Reshaping a minibinder against a phage head-to-tail stopper

The target, a head-to-tail stopper from an unclassified Caudoviricetes virus (possibly a single domain of it): MIETTRKCDGSCGDTSPHDSHLTDAGEAAYSISPALFDSVPVTIAAICWLGGAGAATGVINWILQNGGTATWEEGHVVPVPETVSKDSLLNTPIYETEGLYIQTLEGRMKASPGDWIIRGTEGEFYPCKPSVFERKYKNHVPQEIKEKS

The starting binder, 73 residues long: GPPRWRILSVEPFTDPKTGYEYAELRLRRVDDPGDEQTRYVPFSRMDQLRANRDTPITEADLEILERFRRRPQ

Folding the sequences together gives this model.
């Protein structure tokens, strides 16, 4: 994505020579150009859940203390629901792996062992795969701790 | 009766914000071939869906799959 900061400074409203000024390709019209902006860096809190009920309890307590909801489920066989007809492709049980289930604005989402649990800037909780997390975040370095420059 | 859907494709879909994977189902209604839809269900069902591509799926079955993306309360 390209960010721009250029703004029309109002000189384009003058009907004198710069209105007749031709540049690339003979374009002499009143010019409105996009401005460039940088995004503000965002600091979030996150915990990597390595799996297991014990670590899940710690993450769940953190979520509960901050207004969220989550539960942990061990791995289990998902039975065929009684309402599924014999001819349904769902008429075979599957195995569901261990998960930490987090209530998000888009519904309950399952985190797998190794996933990061993020508290976003709006206070919302959601899981994030480690590969994506490592591309988007690094440890926060408070200003007073930085090395002398 | 309730709609039945023919599976046109089952492909992985990855949410770029989180890396979370889904099974992307492209569906066509059996009794209305002009009605095509895309649904997102848990990635854990990929093998089951691909193995059963020729089996039409009902709206009730889709609701079950979509519920398992989220744990019901």
């Amino acid at each position: 994505m390209i960010e721009t900061t250029r703004k029309c400074d109002g000189s384009c409203g003058d009907t004198s020579p710069h209105d007749s000024h031709l540049t690339d390709a003979g374009e002499a019209a009143y010019s409105i150009s996009p401005a460039l902006f940088d995004s503000v860096p965002v600091t979030i809190a996150a915990i990597c859940w390595l799996g297991g009920a014990g670590a899940a309890t710690g993450v769940i307590n953190w979520i509960l203390q901050n207004g969220g909801t989550a539960t942990w489920e061990e791995g289990h066989v998902v039975p065929v629901p009684e309402t599924v007809s014999k001819d349904s492709l769902l008429n075979t049980p599957i195995y569901e792996t261990e998960g930490l289930y987090i209530q998000t604005l888009e519904g309950r989402m399952k985190a797998s062992p190794g996933d990061w649990i993020i508290r976003g800037t709006e206070g919302e909780f959601y899981p994030c795969k480690p590969s994506v997390f490592e591309r988007k975040y690094k440890n926060h370095v408070p200003q007073e701790i930085k090395e002398k420059s | 009766g309730p709609p039945r859907w023919r599976i046109l494709s089952v492909e992985p879909f990855t949410d770029p914000k989180t890396g979370y994977e889904y099974a992307e189902l492209r569906l066509r209604r059996v009794d209305d071939p002009g009605d095509e839809q895309t649904r997102y269900v848990p990635f854990s069902r990929m093998d089951q869906l691909r193995a059963n591509r020729d089996t039409p799926i009902t709206e009730a079955d889709l609701e079950i799959l979509e519920r398992f993306r989220r744990r019901p309360q």

The site combines a target loop bearing L89 and L90 with nearby strand residues, including I94 and M109. The binder's two helices and fourth strand gather around the leucines, while its second strand reaches M109. Every structure and outcome here is a computed prediction, not a measurement. Each mutant is compared with the template, meaning the best design so far.

1. Is Y20R with Q48L bad news for binding? Yes, the prediction is weaker binding. In the template, strand residue Y20 lies against the target's M109, K110, P127 and K129, and Q48, in the first helix, hydrogen-bonds to the target backbone at L89 and T92. The mutant has no reliable docking position, so its contacts can't be read. The template stays.

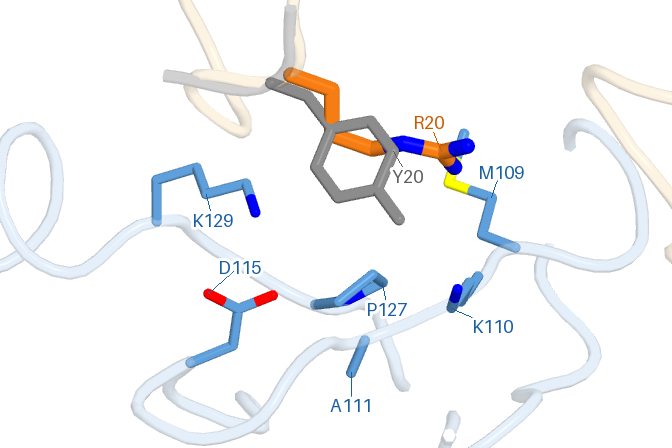
Y20R near the target's M109, K110, P127 and K129, with the old side chain gray, the new one orange and target residues blue. Here and below, any dashes link polar atoms that lie close in one sampled model; the discussion ignores those that don't recur across predictions.

2. What's the verdict on Y22M, I64M and R69T? Indifferent: no real change is predicted. Binder positions 22 and 69 give up only glancing contacts. In the second helix, M64 keeps the target's P81 but loses L90. New contacts elsewhere, including a hydrogen bond from the binder's S44 to E96, may offset the losses. None of these mutations is kept.

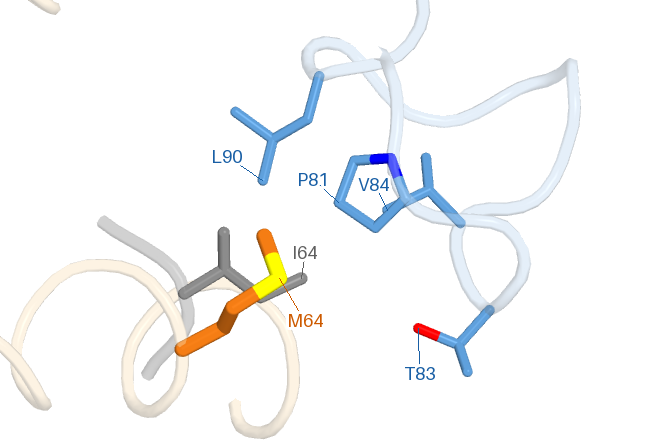
I64M beside the target's P81, T83, V84 and L90.

3. Do Y20R, R45Y and Q48L together damage the interface? No, predicted binding improves greatly, and this becomes the template. The binder shifts, leaving the target's Y126. R20 hydrogen-bonds to the backbone of E106 and R108, the binder's E21 forms a salt bridge with K129, and its S44 bonds to E96. In the first helix, Y45 covers L90 as well as the I94 that arginine touched, and L48 trades hydrogen bonds for contact with L90, T92 and I94.

Only R45Y separates this from mutant 1, so tyrosine makes the difference in this combination, plausibly by completing a hydrophobic surface with L48.

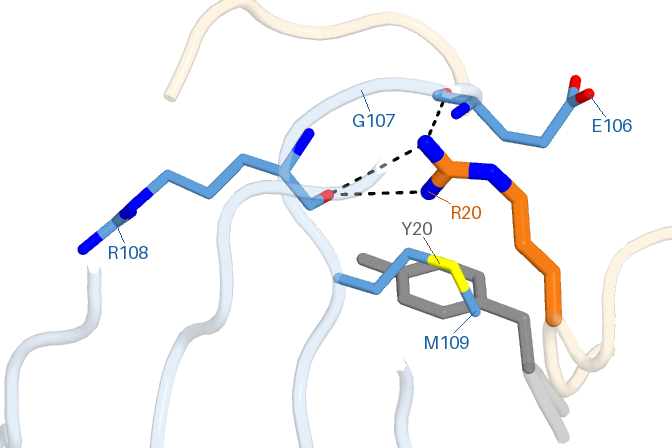
Y20R with the target's E106, G107, R108 and M109, the old binder overlaid on the new pose.

4. Does I57A raise binding? It doesn't; predicted binding drops sharply, and the template stands. I57, in the binder's fourth strand, rests against the target's L89. With alanine, no convincing complex emerges, which suggests the leucine needs a larger nonpolar partner.

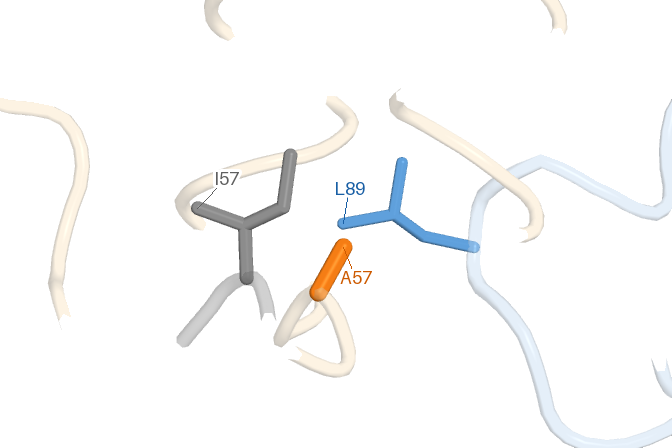
I57A near the target's L89, the mutant overlaid on the template's pose.

5. After R20M, L48A and I64T, how well does the binder bind? Far less well, by prediction, so all three are dropped. M20 can't make arginine's side-chain hydrogen bonds and moves to the target's P127, C128 and K129. A48 only grazes L89 and I94, and T64 loses V84 and L90. The binder shifts and E21's salt bridge breaks. Any of these losses could contribute.

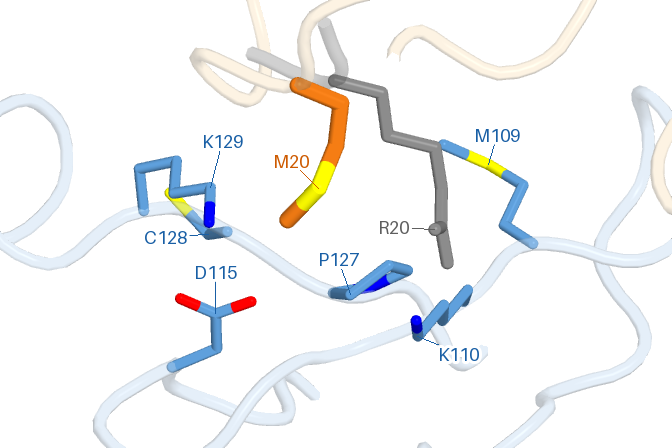
R20M with the target's M109, P127, C128 and K129, the old binder overlaid on the new pose.

6. Is P56I bad news for binding? No, it's predicted to be good news, and it joins the template. The contacts don't explain why: either residue only brushes the target's L89, and the binder's T55 loses its contact there. Perhaps isoleucine, which favors strands, suits the fourth strand better than proline.

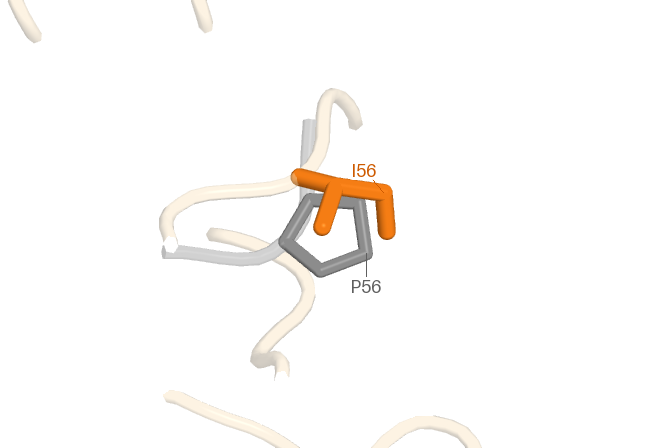
P56I, with no target residue close enough to be drawn.

7. What's the verdict on R53I and A60E? Predicted binding is about the same, so the template stays. Neither the binder's loop position 53 nor its helix position 60 has lasting contact with the target, before or after, which may be why the charge changes are tolerated.

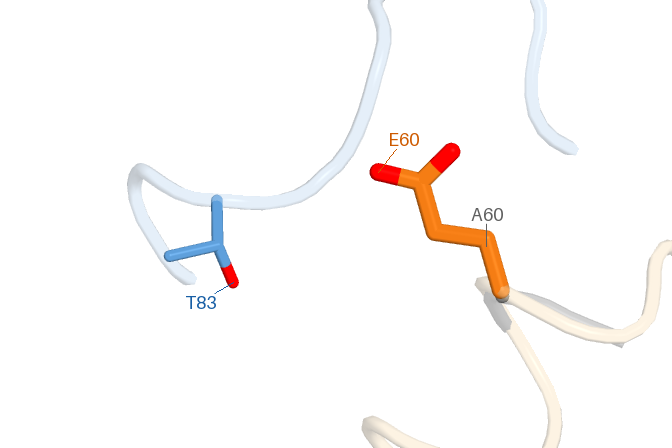
A60E near the target's T83.

8. Does I57A damage the interface now that the template carries I56? Yes, binding is expected to suffer, and I57 stays. This time a complex forms, but alanine scarcely reaches the target's L89. A new hydrogen bond from the binder's Q73 backbone to R108 apparently can't compensate.

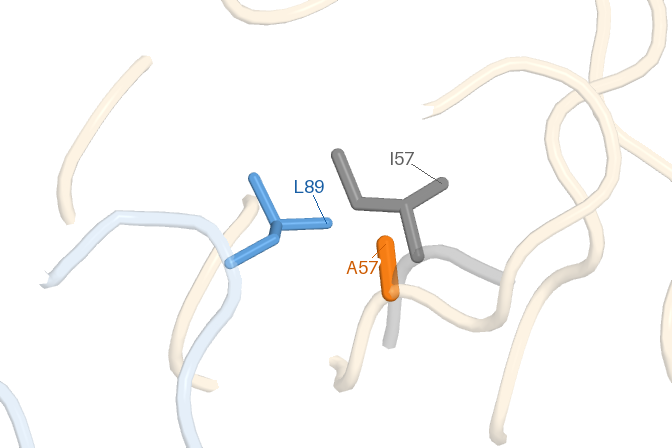
I57A beside the target's L89.

9. Do T18L, R20Q and D61S raise binding? They don't; the prediction is much weaker, and none is kept. In the template, loop residue T18 touches the target's E106, R20 bonds to the backbone nearby, and D61, in the second helix, hydrogen-bonds to S88 while touching L90. The mutant finds no dependable placement. Shorter side chains at 20 and 61 may fall short of their partners, but the blame can't be divided.

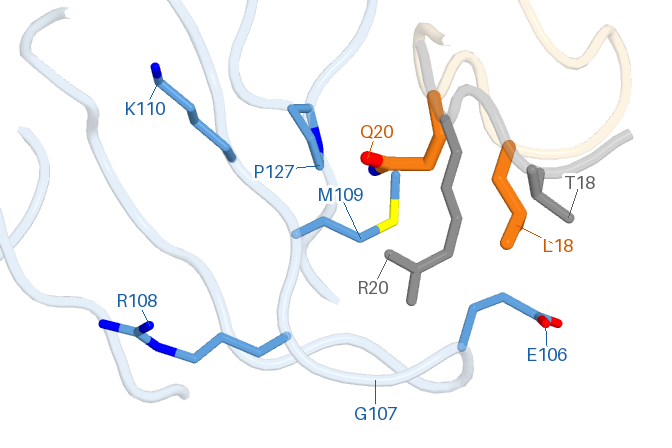
R20Q and T18L near the target's E106, R108 and M109, the mutant overlaid on the template's pose.

10. After N52F, how well does the binder bind? Much less well in the model, so N52 stays. Both side chains meet the target's L89 from the first helix. With phenylalanine, however, the binder's L48 loses L90, I64 loses V84, and R20 loses its bond to R108. The ring probably takes too much room and unsettles the wider fit.

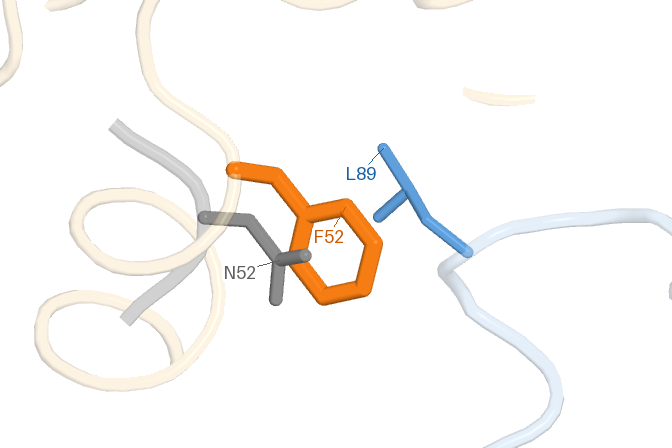
N52F beside the target's L89.

11. Is S44K with R53I bad news for binding? Yes, predicted binding weakens, and the template holds. K44, in the first helix, replaces serine's hydrogen bond to the target's E96 with a salt bridge and also touches I94. I53 makes no lasting contact, and the binder's F68 loses P81. Mutant 7 tolerated R53I, casting suspicion on lysine without isolating it. A new salt bridge doesn't guarantee a gain.

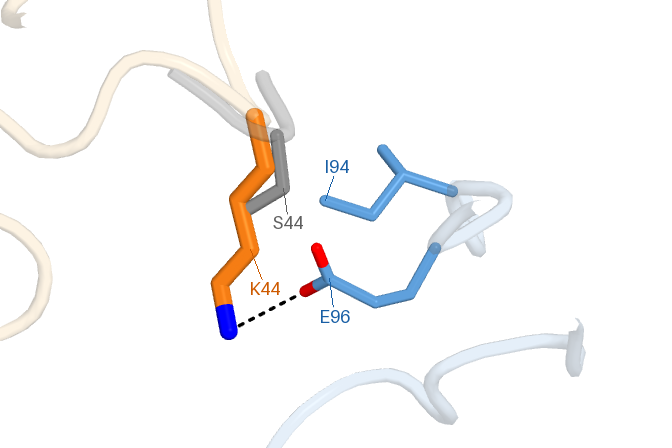
S44K with the target's I94 and E96.

12. What's the verdict on R20Y, restoring the original residue? Strongly unfavorable: much weaker predicted binding, so R20 stays. Tyrosine gives up the target backbone at E106 and R108 and returns to K110 and P127. The binder shifts, losing E21's salt bridge and L48's contact with I94. Arginine appears to hold this template where its other contacts fit.

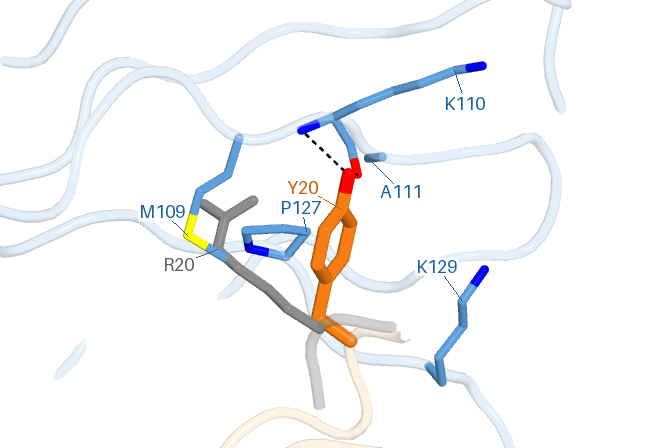
R20Y with the target's M109, K110 and P127, the old binder overlaid on the new pose.

13. Do S44K, R53I and T58S damage the interface? Yes, predicted binding suffers badly, and the template is unchanged. K44 touches the target's E96 without a salt bridge. As the binder shifts, T18 loses E106, R20 its bond to R108, and I64 its contact with V84. Only T58S distinguishes this from mutant 11, yet neither residue at that strand position holds onto the target, so its effect is presumably indirect.

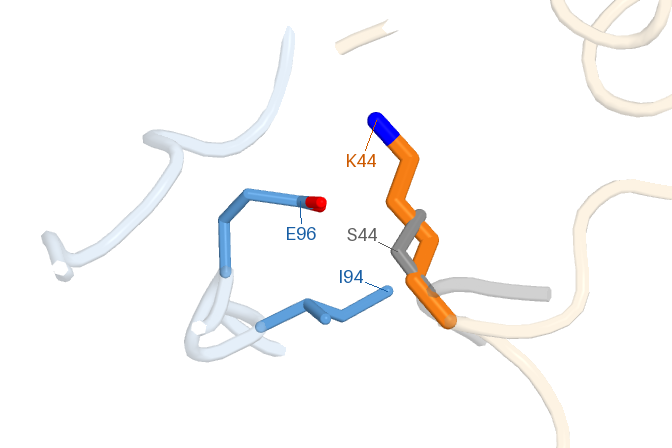
S44K near the target's I94 and E96.

14. Do F68M and P72Q raise binding? They do in the prediction, and both enter the template. In the second helix, M68 gives up phenylalanine's contact with the target's P81, while Q72 just grazes R108. Those contacts don't account for the gain. Removing a proline might relax the helix's end, but neither mutation is tested alone.

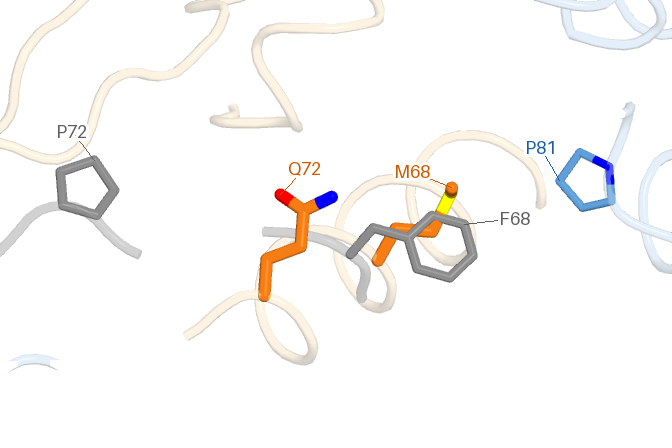
F68M and P72Q, with the target's P81.

15. After N52Y, D61N and L65F, how well does the binder bind? Far less well by prediction, so the template remains. The original residues surround the target's leucine loop: N52 at L89, D61 at S88 and L90, and L65 at L90. No trustworthy complex emerges for the mutant. The rings may crowd the loop, echoing N52F, though losing D61's charge could matter too.

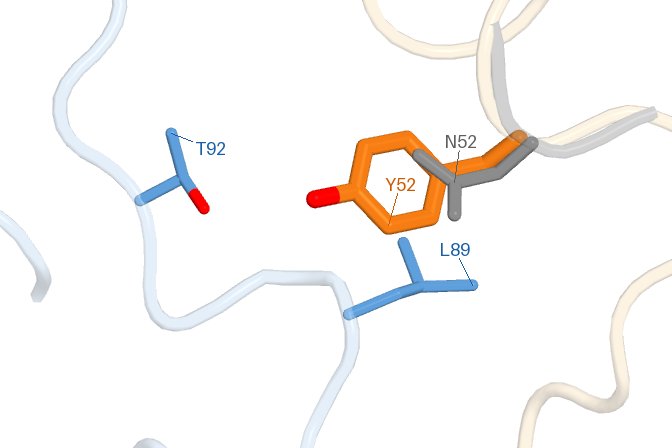
N52Y near the target's L89 and T92, the mutant overlaid on the template's pose.

16. Is I7W bad news for binding? Yes, the computed binding is weaker, and I7 stays. From the first strand, tryptophan presses against the target's L89, which isoleucine only skims. The binder's L48 switches from L90 to L89, while I64 picks up L90. The added bulk seems to rearrange a fit that was already good.

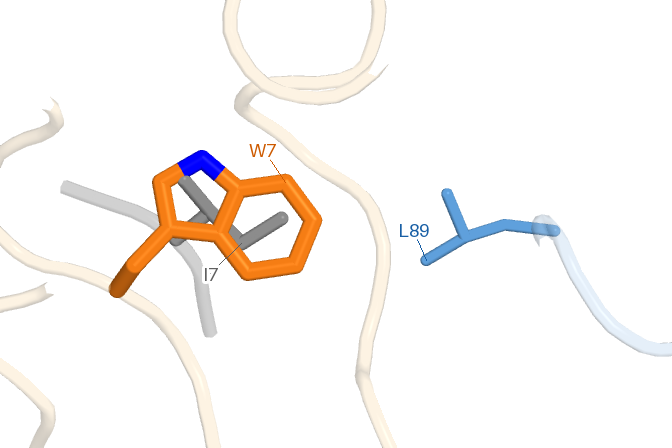
I7W beside the target's L89.

The best design is mutant 14, carrying Y20R, R45Y, Q48L, P56I, F68M and P72Q. It is predicted to bind far better than the start, with a confidently modelled interface.

Its sequence: GPPRWRILSVEPFTDPKTGREYAELRLRRVDDPGDEQTRYVPFSYMDLLRANRDTIITEADLEILERMRRRQQ

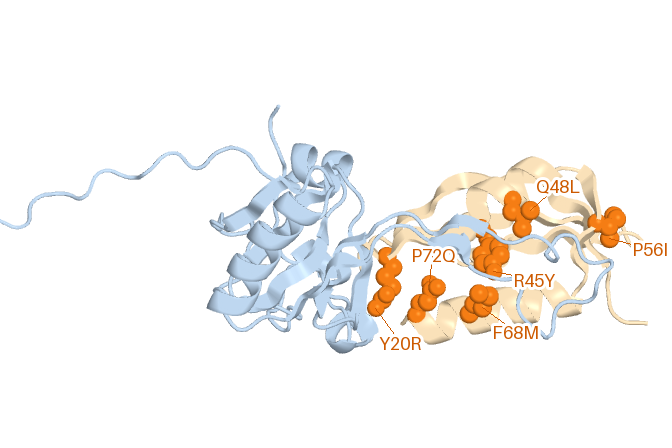
The final complex, target pale blue and binder pale orange, with side chains that differ from the start as orange spheres.

So what does this target want? The predictions favor a close, largely nonpolar fit around its L89, L90 and I94. On the binder, that means tyrosine at 45 with leucine at 48, a full-sized aliphatic residue at 57, and modest N52 beside L89. L65 meets L90, while I64 rests on T83 and V84.

Around that core, the predictions favor arginine at binder position 20, reaching the target backbone at E106 and R108. It is accompanied by E21 pairing with K129, S44 bonding to E96, and D61 bonding to S88. Isoleucine at 56 and the M68/Q72 pair also help in the models, despite little direct contact.

The predictions argue against shrinking I57, replacing R20 once Y45 and L48 are in place, or adding aromatic bulk at 7 or 52. Designs with lysine at 44 also fare worse, though it is never tested alone.